Optimizing a nanobody against the Vagococcus SCP2 domain-containing protein

The target is an SCP2 domain-containing protein from Vagococcus; the sequence shown may be one domain of it.

Target sequence: MLEERRKAEMISHELLRYFFTQRTKGIQMSIVFEDNQFVVTVQGEMANSPQDLEDFTWLLSVERDPDLDEYAEGLVGTHHEAEDFALLGIMTDKAEVDFTEGKLTVKLYRAFLFQK

Starting nanobody sequence: QVQLVESGGGLVQAGGSLRLSCAASGRTRALQAMGWFRQAQGKEREFVATITWFGDRTYYTNSVKGRFTISRDDATNTVYLQMNSLKPEDTAIYYCAAALVTYSDGNVEPSGYNYWGQGTQVTVSS

Predicted starting complex, target first:
Amino acid sequence: MLEERRKAEMISHELLRYFFTQRTKGIQMSIVFEDNQFVVTVQGEMANSPQDLEDFTWLLSVERDPDLDEYAEGLVGTHHEAEDFALLGIMTDKAEVDFTEGKLTVKLYRAFLFQK
Amino acid sequence: QVQLVESGGGLVQAGGSLRLSCAASGRTRALQAMGWFRQAQGKEREFVATITWFGDRTYYTNSVKGRFTISRDDATNTVYLQMNSLKPEDTAIYYCAAALVTYSDGNVEPSGYNYWGQGTQVTVSS
């Protein structure tokens, strides 16, 4: 469980970085730990849908690879390019991306892989 | 890199029912919404129904509300359109479409969709 809390912190950091690349007014975030997964949600208000939102969603769809968790962990907090948002796909199972009434919402889901 | 294949079209009498299916393959994890459009002969393609992943929201054009139901099965990456109480006016080619982002209008514009199927004919006889 400690390792999964560290993963939630890293995922939150990378997701916040995307929102900071946009003209956002106020950001709200939640991290919820459930029995078999955690969910990170970030919402930010902005006038228009980001122009790169489809590209971002595509990067989030990179298949999760638990063998790369340590590699992705080493990249958090370093300077890296826009393609590095694929790290979120590598560390998560599912992403939901919505732009409604001037509010961008992104939800990232990560299932625990250990047996309880 | 996403392919959509529709099925379930056919000929049916007015008042009858049909169920359309749209199976998605490829990088389906990227999809955030799927929907149905239709095009009658000599007319522009029009919105029918959409379902979004965020919030599991559904939207319908007014002429089909109460008669059509859109649903999805995540295990098979398939979206369904259950069409009841069919009318001759429902005769059209029905297209499945898929989008990478959801919007407040429920993705009712064709320009909001990145991938399209080849279409399936629905014919409703009087």

Residues are numbered sequentially along each chain. The structures and the binding outcomes below are all computed, and no measured affinity stands behind any of them.

1. The variant with R to K at position 29 and N to S at position 114, set against the starting nanobody, is predicted to be a stronger binder of the target. R29, in CDR1, uses its side chain to hydrogen-bond the backbone of target residues L60, V62, G89 and T92, and it also bonds the T92 side chain. K29 keeps all the backbone bonds and the packing on S61 and D93, losing only the bond to the T92 side chain. In CDR3, S114 keeps the hydrogen bond that N114 makes to target E54, and the neighboring V101 now also packs on V97. Lysine is still long and positively charged, which probably explains why the site tolerates it, but the contacts do not show where the gain comes from. Both mutations are carried forward, and this design becomes the incumbent.

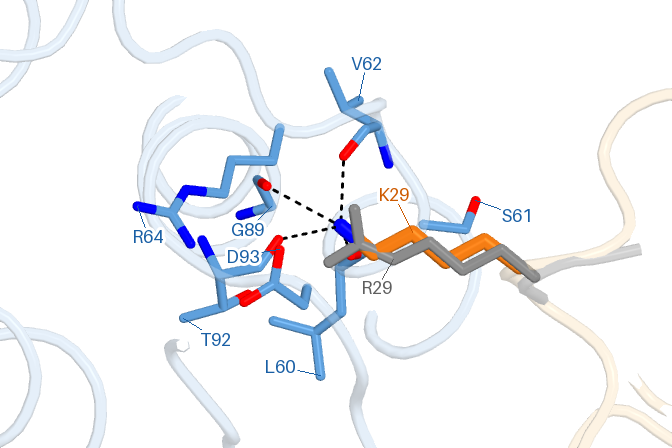
Close-up of R29K with target residues L60, S61, V62, R64, G89, T92 and D93; the old side chain is gray, the new one orange and the target blue. Each close-up shows one of several predicted models, with close polar atoms joined by dashes; the text goes by what most predictions agree on, which may be fewer bonds.

2. Versus the incumbent, T to V at position 102 combined with Y to M at position 115 is predicted to bind worse. Both residues are in CDR3. T102 pairs backbone to backbone with target V97 and F99, while its side chain hydrogen-bonds the V97 backbone and D98. V102 keeps the backbone pairing and packs on D98, but the side-chain bonds are gone. Y115 only grazes target W58, and M115 finds no lasting contact at all. Elsewhere, L100 gains packing on W58, R27 loses V62 and Q32 loses T57. Valine's side chain cannot hydrogen-bond, so the lost polar contacts may contribute, though the two mutations are not separated here. The incumbent stays.

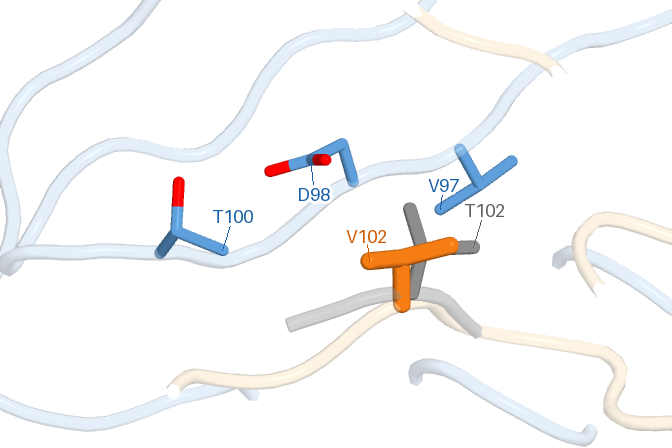
Close-up of T102V with target residues V97, D98 and T100.

3. With T to V at position 102 and Y to W at position 103 in place, the target is predicted to be engaged worse than by the incumbent. V102 again gives up its side-chain hydrogen bonds and packs on D98. This time the backbone pairing with V97 goes too, leaving only the pairing with F99. Next to it in CDR3, Y103 packs on target F99, whereas W103 turns to S49 instead. V101 also loses its packing on V97. The larger aromatic ring seems to find no better partner in this setting, and the strand contacts around it are thinner. The incumbent stays.

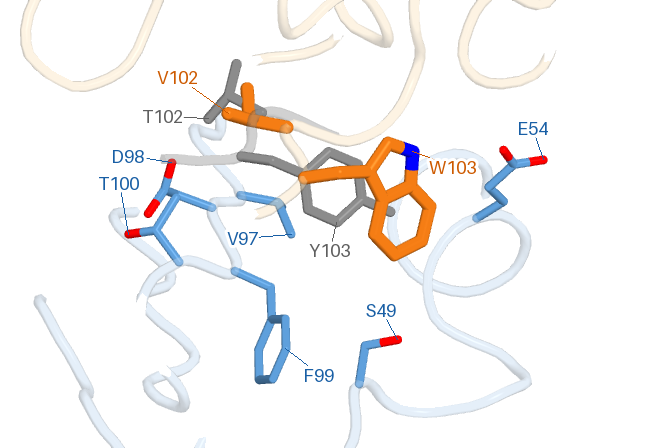
Close-up of T102V and Y103W with target residues S49, E54, V97, D98, F99 and T100.

4. According to the structural model, W to Q at position 53 together with Y to M at position 115 increases predicted binding to the target. W53, in CDR2, only brushes target E96, and Q53 makes no lasting contact, so little is given up there. M115 now packs on W58, which it failed to do in design 2. A30 shifts from W58 to L60 and S61, and V101 gains packing on D98, while Q32 loses T57 and F54 loses D98. A flexible, nonpolar methionine suits an aromatic surface like W58, which is a plausible source of some of the gain, but the share due to W53Q is unknown. Both mutations are carried forward in the new incumbent.

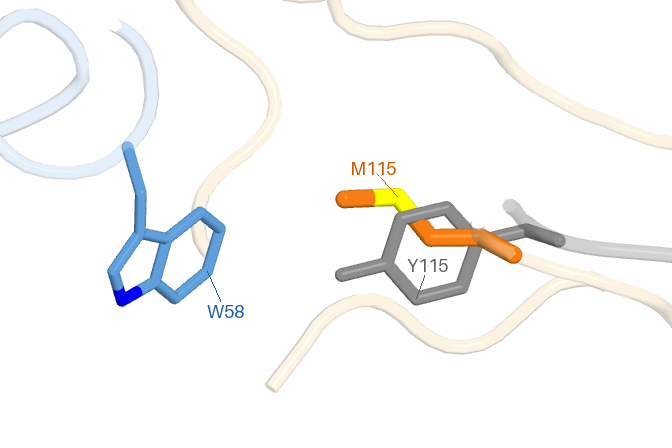
Close-up of Y115M with target residue W58.

5. The variant with tyrosine at three positions, R27Y, A30Y and V101Y, set against the incumbent, is predicted to be a far weaker binder of the target. In the incumbent, the R27 side chain hydrogen-bonds S61 and the backbone of W58 and packs on both residues. A30 sits against L60 and S61, and V101 in CDR3 packs on L53, V97 and D98. None of the three tyrosines can be placed with confidence, so their contacts cannot be read. Tyrosine is much bulkier than alanine or valine, and crowding is a reasonable suspicion, but no single mutation can be blamed. The incumbent stays.

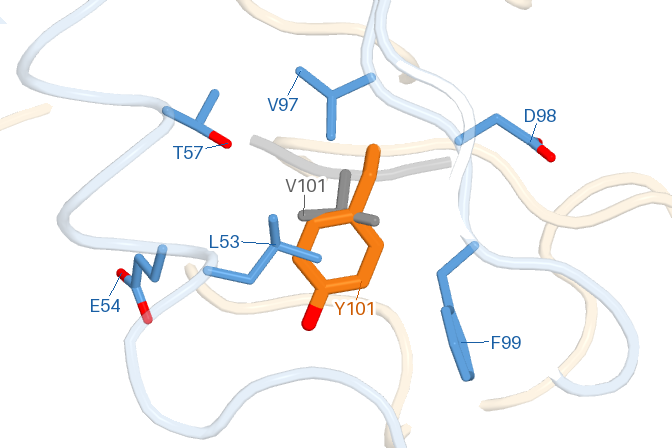
Close-up of V101Y with target residues L53, E54, T57, V97, D98 and F99.

6. Versus the incumbent, the combination of K to L at position 29, F to L at position 54 and L to W at position 100 is predicted to bind far worse. K29 loses every hydrogen bond to the backbone of L60, V62, G89 and T92, and L29 merely packs on S61 and E63. In CDR2, F54 trades packing on E96 for L54 packing on K94. W100 keeps E54 and T57 and adds W58, while S114 regains a hydrogen bond to E54. Against that, V2 and M115 both leave W58, and R27 loses its bond to S61. The likeliest inference is that a nonpolar leucine cannot replace lysine's hydrogen bonds, although the other two mutations may add to the loss. The incumbent stays.

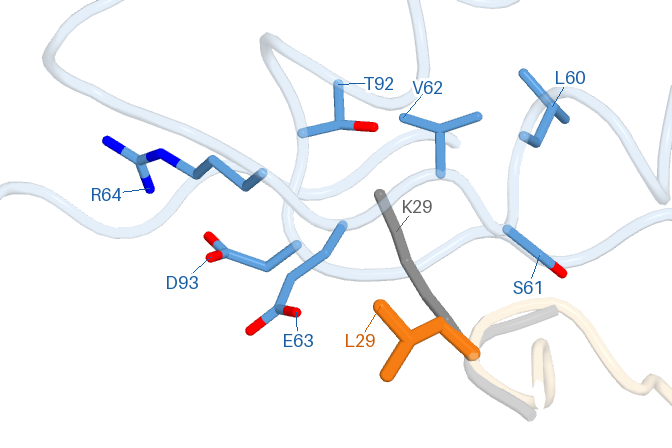
Close-up of K29L with target residues L60, S61, V62, E63, R64, T92 and D93.

7. With R to G at position 27 and L to N at position 100 in place, the target is predicted to be engaged far worse than by the incumbent. Glycine has no side chain, so the hydrogen bonds and packing of R27 on W58 and S61 disappear, leaving only a faint touch on E63. In CDR3, L100 packs on E54 and T57, and N100 keeps only T57. V2 also comes off W58, and A30 comes off L60. Losing a long, charged side chain at position 27 probably matters, but the polar swap at position 100 could weaken the interface as well. The incumbent stays.

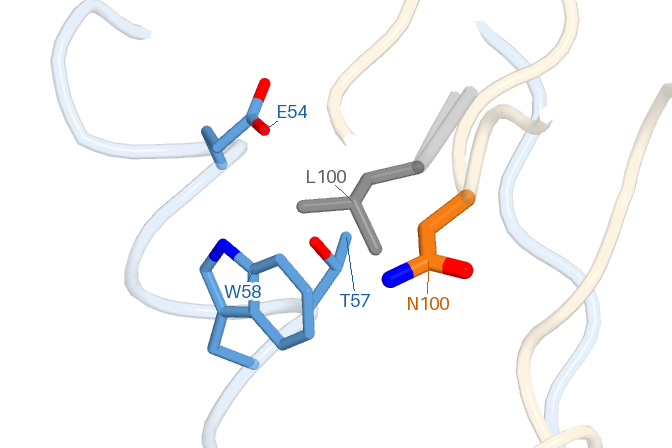
Close-up of L100N with target residues E54, T57 and W58.

8. According to the structural model, Q to H at position 32, T to I at position 102 and S to K at position 114 together greatly decrease predicted binding to the target. The contacts look better than that outcome. H32 keeps the side-chain hydrogen bonds of Q32 to the backbone of A95 and V97, and adds packing on A95. K114 forms a salt bridge with E54, which S114 barely reaches, and R57 gains one with D98. I102 keeps the backbone pairing with V97 and F99 but loses the side-chain hydrogen bonds of T102. A30 moves back to W58, and V101 leaves D98. The lost polar contacts at position 102 may play a part, but the contacts do not account for so large a drop. The incumbent stays.

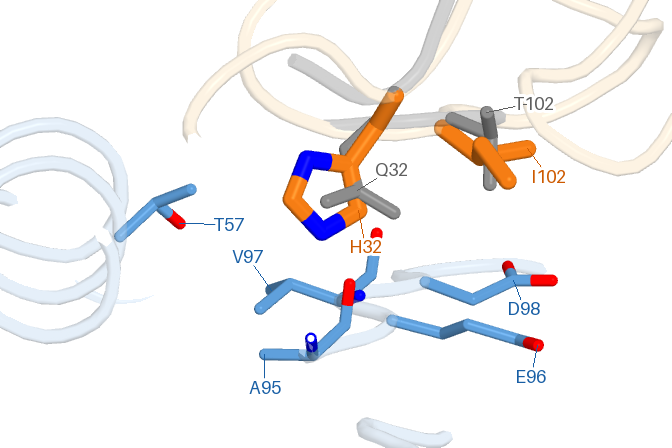
Close-up of Q32H and T102I with target residues T57, A95, E96, V97 and D98.

9. The variant with Y to E at position 103 and M to Y at position 115, set against the incumbent, is predicted to be a weaker binder of the target. Y103 packs on F99, while E103 hardly meets it. The second mutation restores the original tyrosine at position 115, and the packing of M115 on W58 fades to a light touch. A30 swaps L60 and S61 for W58, V2 leaves W58, K29 gains K94 and Q32 gains T57. A charged glutamate is a poor match for the aromatic F99, which fits the result, as does the weaker contact at position 115. The incumbent stays.

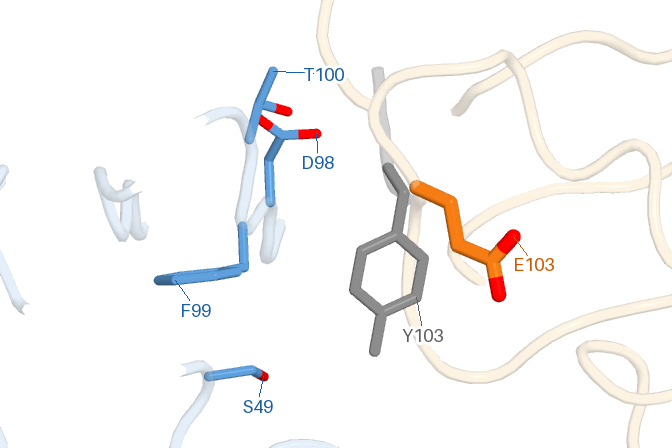
Close-up of Y103E with target residues S49, D98, F99 and T100.

10. Versus the incumbent, A to R at position 30 with V to E at position 101 is predicted to bind far worse. A30 is a small residue resting on L60 and S61, and V101 packs on L53, V97 and D98. Neither replacement can be placed with confidence. E101 would bring a negative charge to a spot where valine meets nonpolar residues and the acidic D98, so repulsion is a fair inference. R30 is also far larger than alanine, and the two effects cannot be told apart. The incumbent stays.

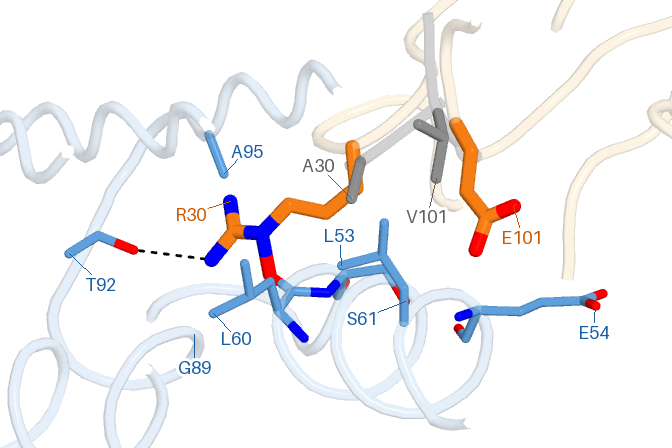
Close-up of A30R and V101E with target residues L53, E54, L60, S61, G89, T92 and A95.

11. With K to R at position 29 and L to V at position 100 in place, the target is predicted to be engaged about as well as by the incumbent. R29 keeps the lysine's hydrogen bonds to the target backbone, adds one to the backbone of D93 and recovers the bond to the T92 side chain. V100 still packs on E54 and T57, adds W58, and makes a hydrogen bond from its own backbone to T57. V101 exchanges D98 for E54, Y103 gains a hydrogen bond to E54, and A30 returns to W58. Both swaps preserve the character of the side chain, which probably explains the small effect, though two opposing effects could also cancel. Neither mutation is carried forward.

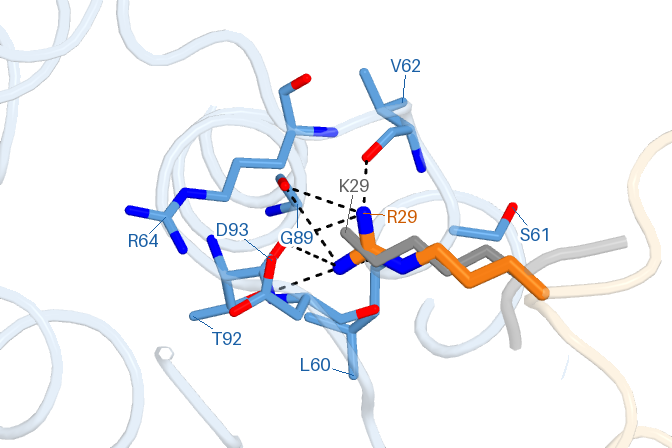
Close-up of K29R with target residues L60, S61, V62, R64, G89, T92 and D93.

12. According to the structural model, F to H at position 54 and V to E at position 101 together greatly decrease predicted binding to the target. F54 packs on E96 in the incumbent, and V101 on L53, V97 and D98. Neither new side chain has a trustworthy position. V101E is shared with design 10, which also fell far behind, so a negative charge beside D98 is again a reasonable suspect. The contribution of F54H remains open. The incumbent stays.

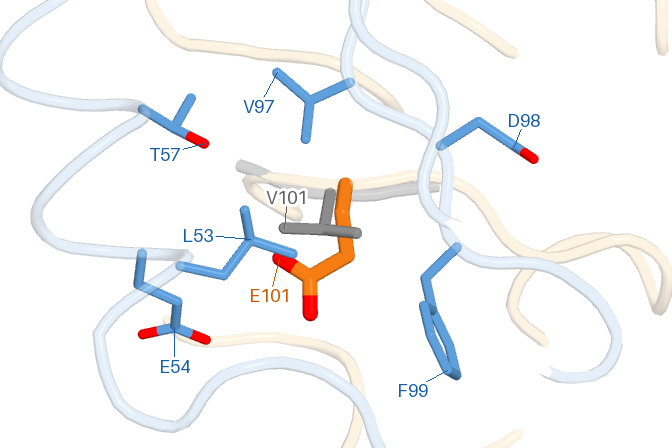
Close-up of V101E with target residues L53, E54, T57, V97, D98 and F99.

13. The variant with three CDR3 mutations, L100F, Y103D and S104K, set against the incumbent, is predicted to be a far weaker binder of the target. L100 packs on E54 and T57, Y103 on F99 and S104 on T100. After the changes, none of the three side chains can be located reliably. D103 replaces an aromatic ring with a short, charged group opposite F99, which probably hurts, much as glutamate may in design 9. Whether F100 or K104 does harm of its own cannot be told. The incumbent stays.

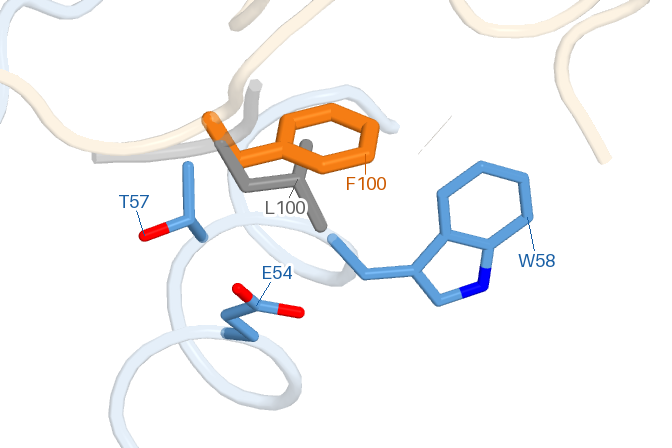
Close-up of L100F with target residues E54, T57 and W58.

14. Versus the incumbent, Q to L at position 32 with T to I at position 102 is predicted to bind far worse. Q32 hydrogen-bonds the backbone of A95 and V97 through its side chain. L32 loses both bonds and only packs on T57, E96 and V97. I102 keeps the backbone pairing with V97 and F99 and packs on D98, but drops the side-chain bonds of T102. K29 also loses its packing on D93, and A30 moves from L60 and S61 to W58. Two polar side chains become nonpolar along the same stretch of target strand, and the lost hydrogen bonds are the likely cause. The incumbent stays.

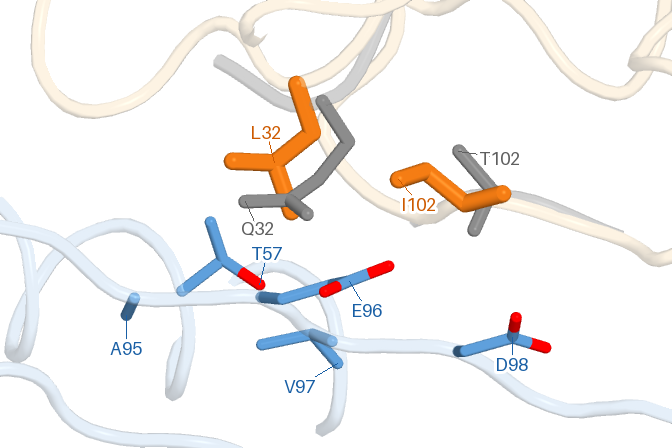
Close-up of Q32L and T102I with target residues T57, A95, E96, V97 and D98.

15. With T to V at position 102, Y to W at position 103 and S to R at position 114 in place, the target is predicted to be engaged better than by the incumbent. The first two mutations lost in design 3, but here they sit beside Q53, M115 and the new R114. V102 loses the side-chain hydrogen bonds of T102 yet keeps its backbone pairing with both V97 and F99. W103 packs on S49, L53, E54 and F99, a much broader footing than before. R114 packs on E54 and forms a salt bridge with it, where S114 barely reached. R57 also gains a salt bridge with D98. The opposite charges of R114 and E54 offer a plausible reason for the gain, together with the better-seated tryptophan. All three mutations are carried forward in the new incumbent.

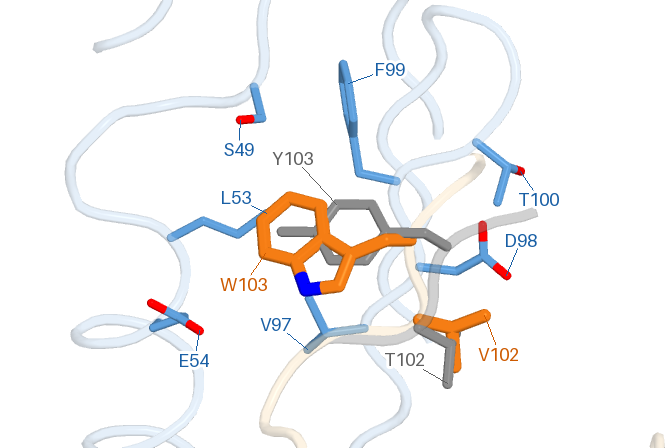
Close-up of T102V and Y103W with target residues S49, L53, E54, V97, D98, F99 and T100.

16. According to the structural model, methionine at both position 27 and position 30, replacing R and A, greatly decreases predicted binding to the target. M27 keeps only packing on S61, losing the arginine's hydrogen bonds to S61 and to the W58 backbone, as well as its packing on W58 and V62. M30 spreads over T57, L60, S61, K94 and A95, where A30 touches only W58. More contact at position 30 therefore does not rescue the design. The missing polar bonds of R27 are the likelier problem, though the bulkier M30 may also disturb the fit. The incumbent stays.

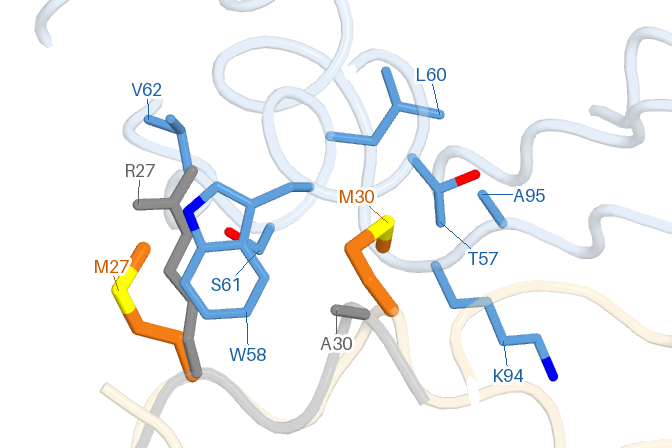
Close-up of R27M and A30M with target residues T57, W58, L60, S61, V62, K94 and A95.

17. The variant with L to V at position 100, V to T at position 102 and R to A at position 114, set against the incumbent, is predicted to be a weaker binder of the target. V100 keeps the contacts of L100 with E54, T57 and W58. T102 matches V102, with the same backbone pairing and packing on D98, and does not regain the side-chain hydrogen bonds seen earlier. A114 loses both the packing and the salt bridge with E54. F54 gains D98, T105 and K107, while R27 loses its packing on W58, S61 and V62. Alanine carries no charge to pair with E54, so the lost salt bridge is the most likely reason. The incumbent stays.

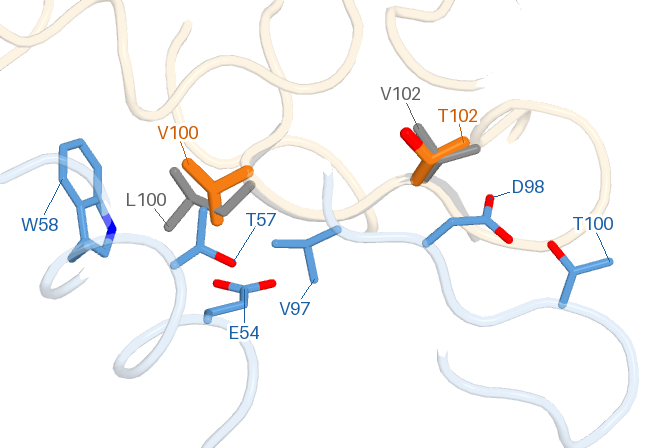
Close-up of L100V and V102T with target residues E54, T57, W58, V97, D98 and T100.

The best design overall is the one from paragraph 15, predicted to bind far better than the starting nanobody. It carries R29K, W53Q, T102V, Y103W, N114R and Y115M.

Final nanobody sequence: QVQLVESGGGLVQAGGSLRLSCAASGRTKALQAMGWFRQAQGKEREFVATITQFGDRTYYTNSVKGRFTISRDDATNTVYLQMNSLKPEDTAIYYCAAALVVWSDGNVEPSGYRMWGQGTQVTVSS

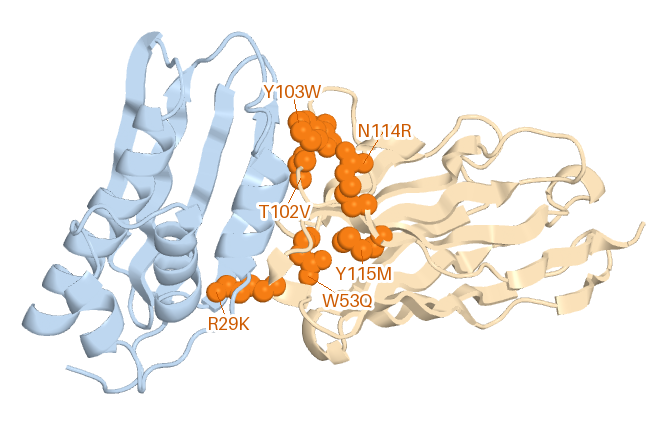
The whole final complex, with the target pale blue, the binder pale orange and the side chains that differ from the start shown as orange spheres.

What this target wants from a binder, as far as the predictions go, begins with CDR1. They favor a long, positively charged side chain at position 29, lysine or arginine, to hydrogen-bond the backbone of L60, V62, G89 and T92; leucine there accompanies a large loss. Arginine at position 27 looks similarly valuable beside W58 and S61, since every design that replaces it falls far behind, always with other mutations present. Position 30 is best kept small, and position 32 seems to need a polar side chain that reaches the backbone of A95 and V97. Histidine can make those bonds, but its own effect is unresolved.

In CDR3, the predictions favor a compact nonpolar residue at position 100 and valine at position 101, where glutamate is best avoided near D98. At position 102, backbone pairing with V97 and F99 is the constant to protect. Threonine and valine both occur in good designs, while isoleucine appears only in poor ones. Position 103 favors an aromatic residue over an acidic one, and tryptophan pays off only when its surroundings let it settle across L53, E54 and F99. A positive charge at position 114 can pair with E54, with arginine the better supported choice, and methionine at position 115 helps most when it rests on W58. Extra contacts alone are no guarantee: designs 8 and 16 gain some and are still predicted to bind far worse.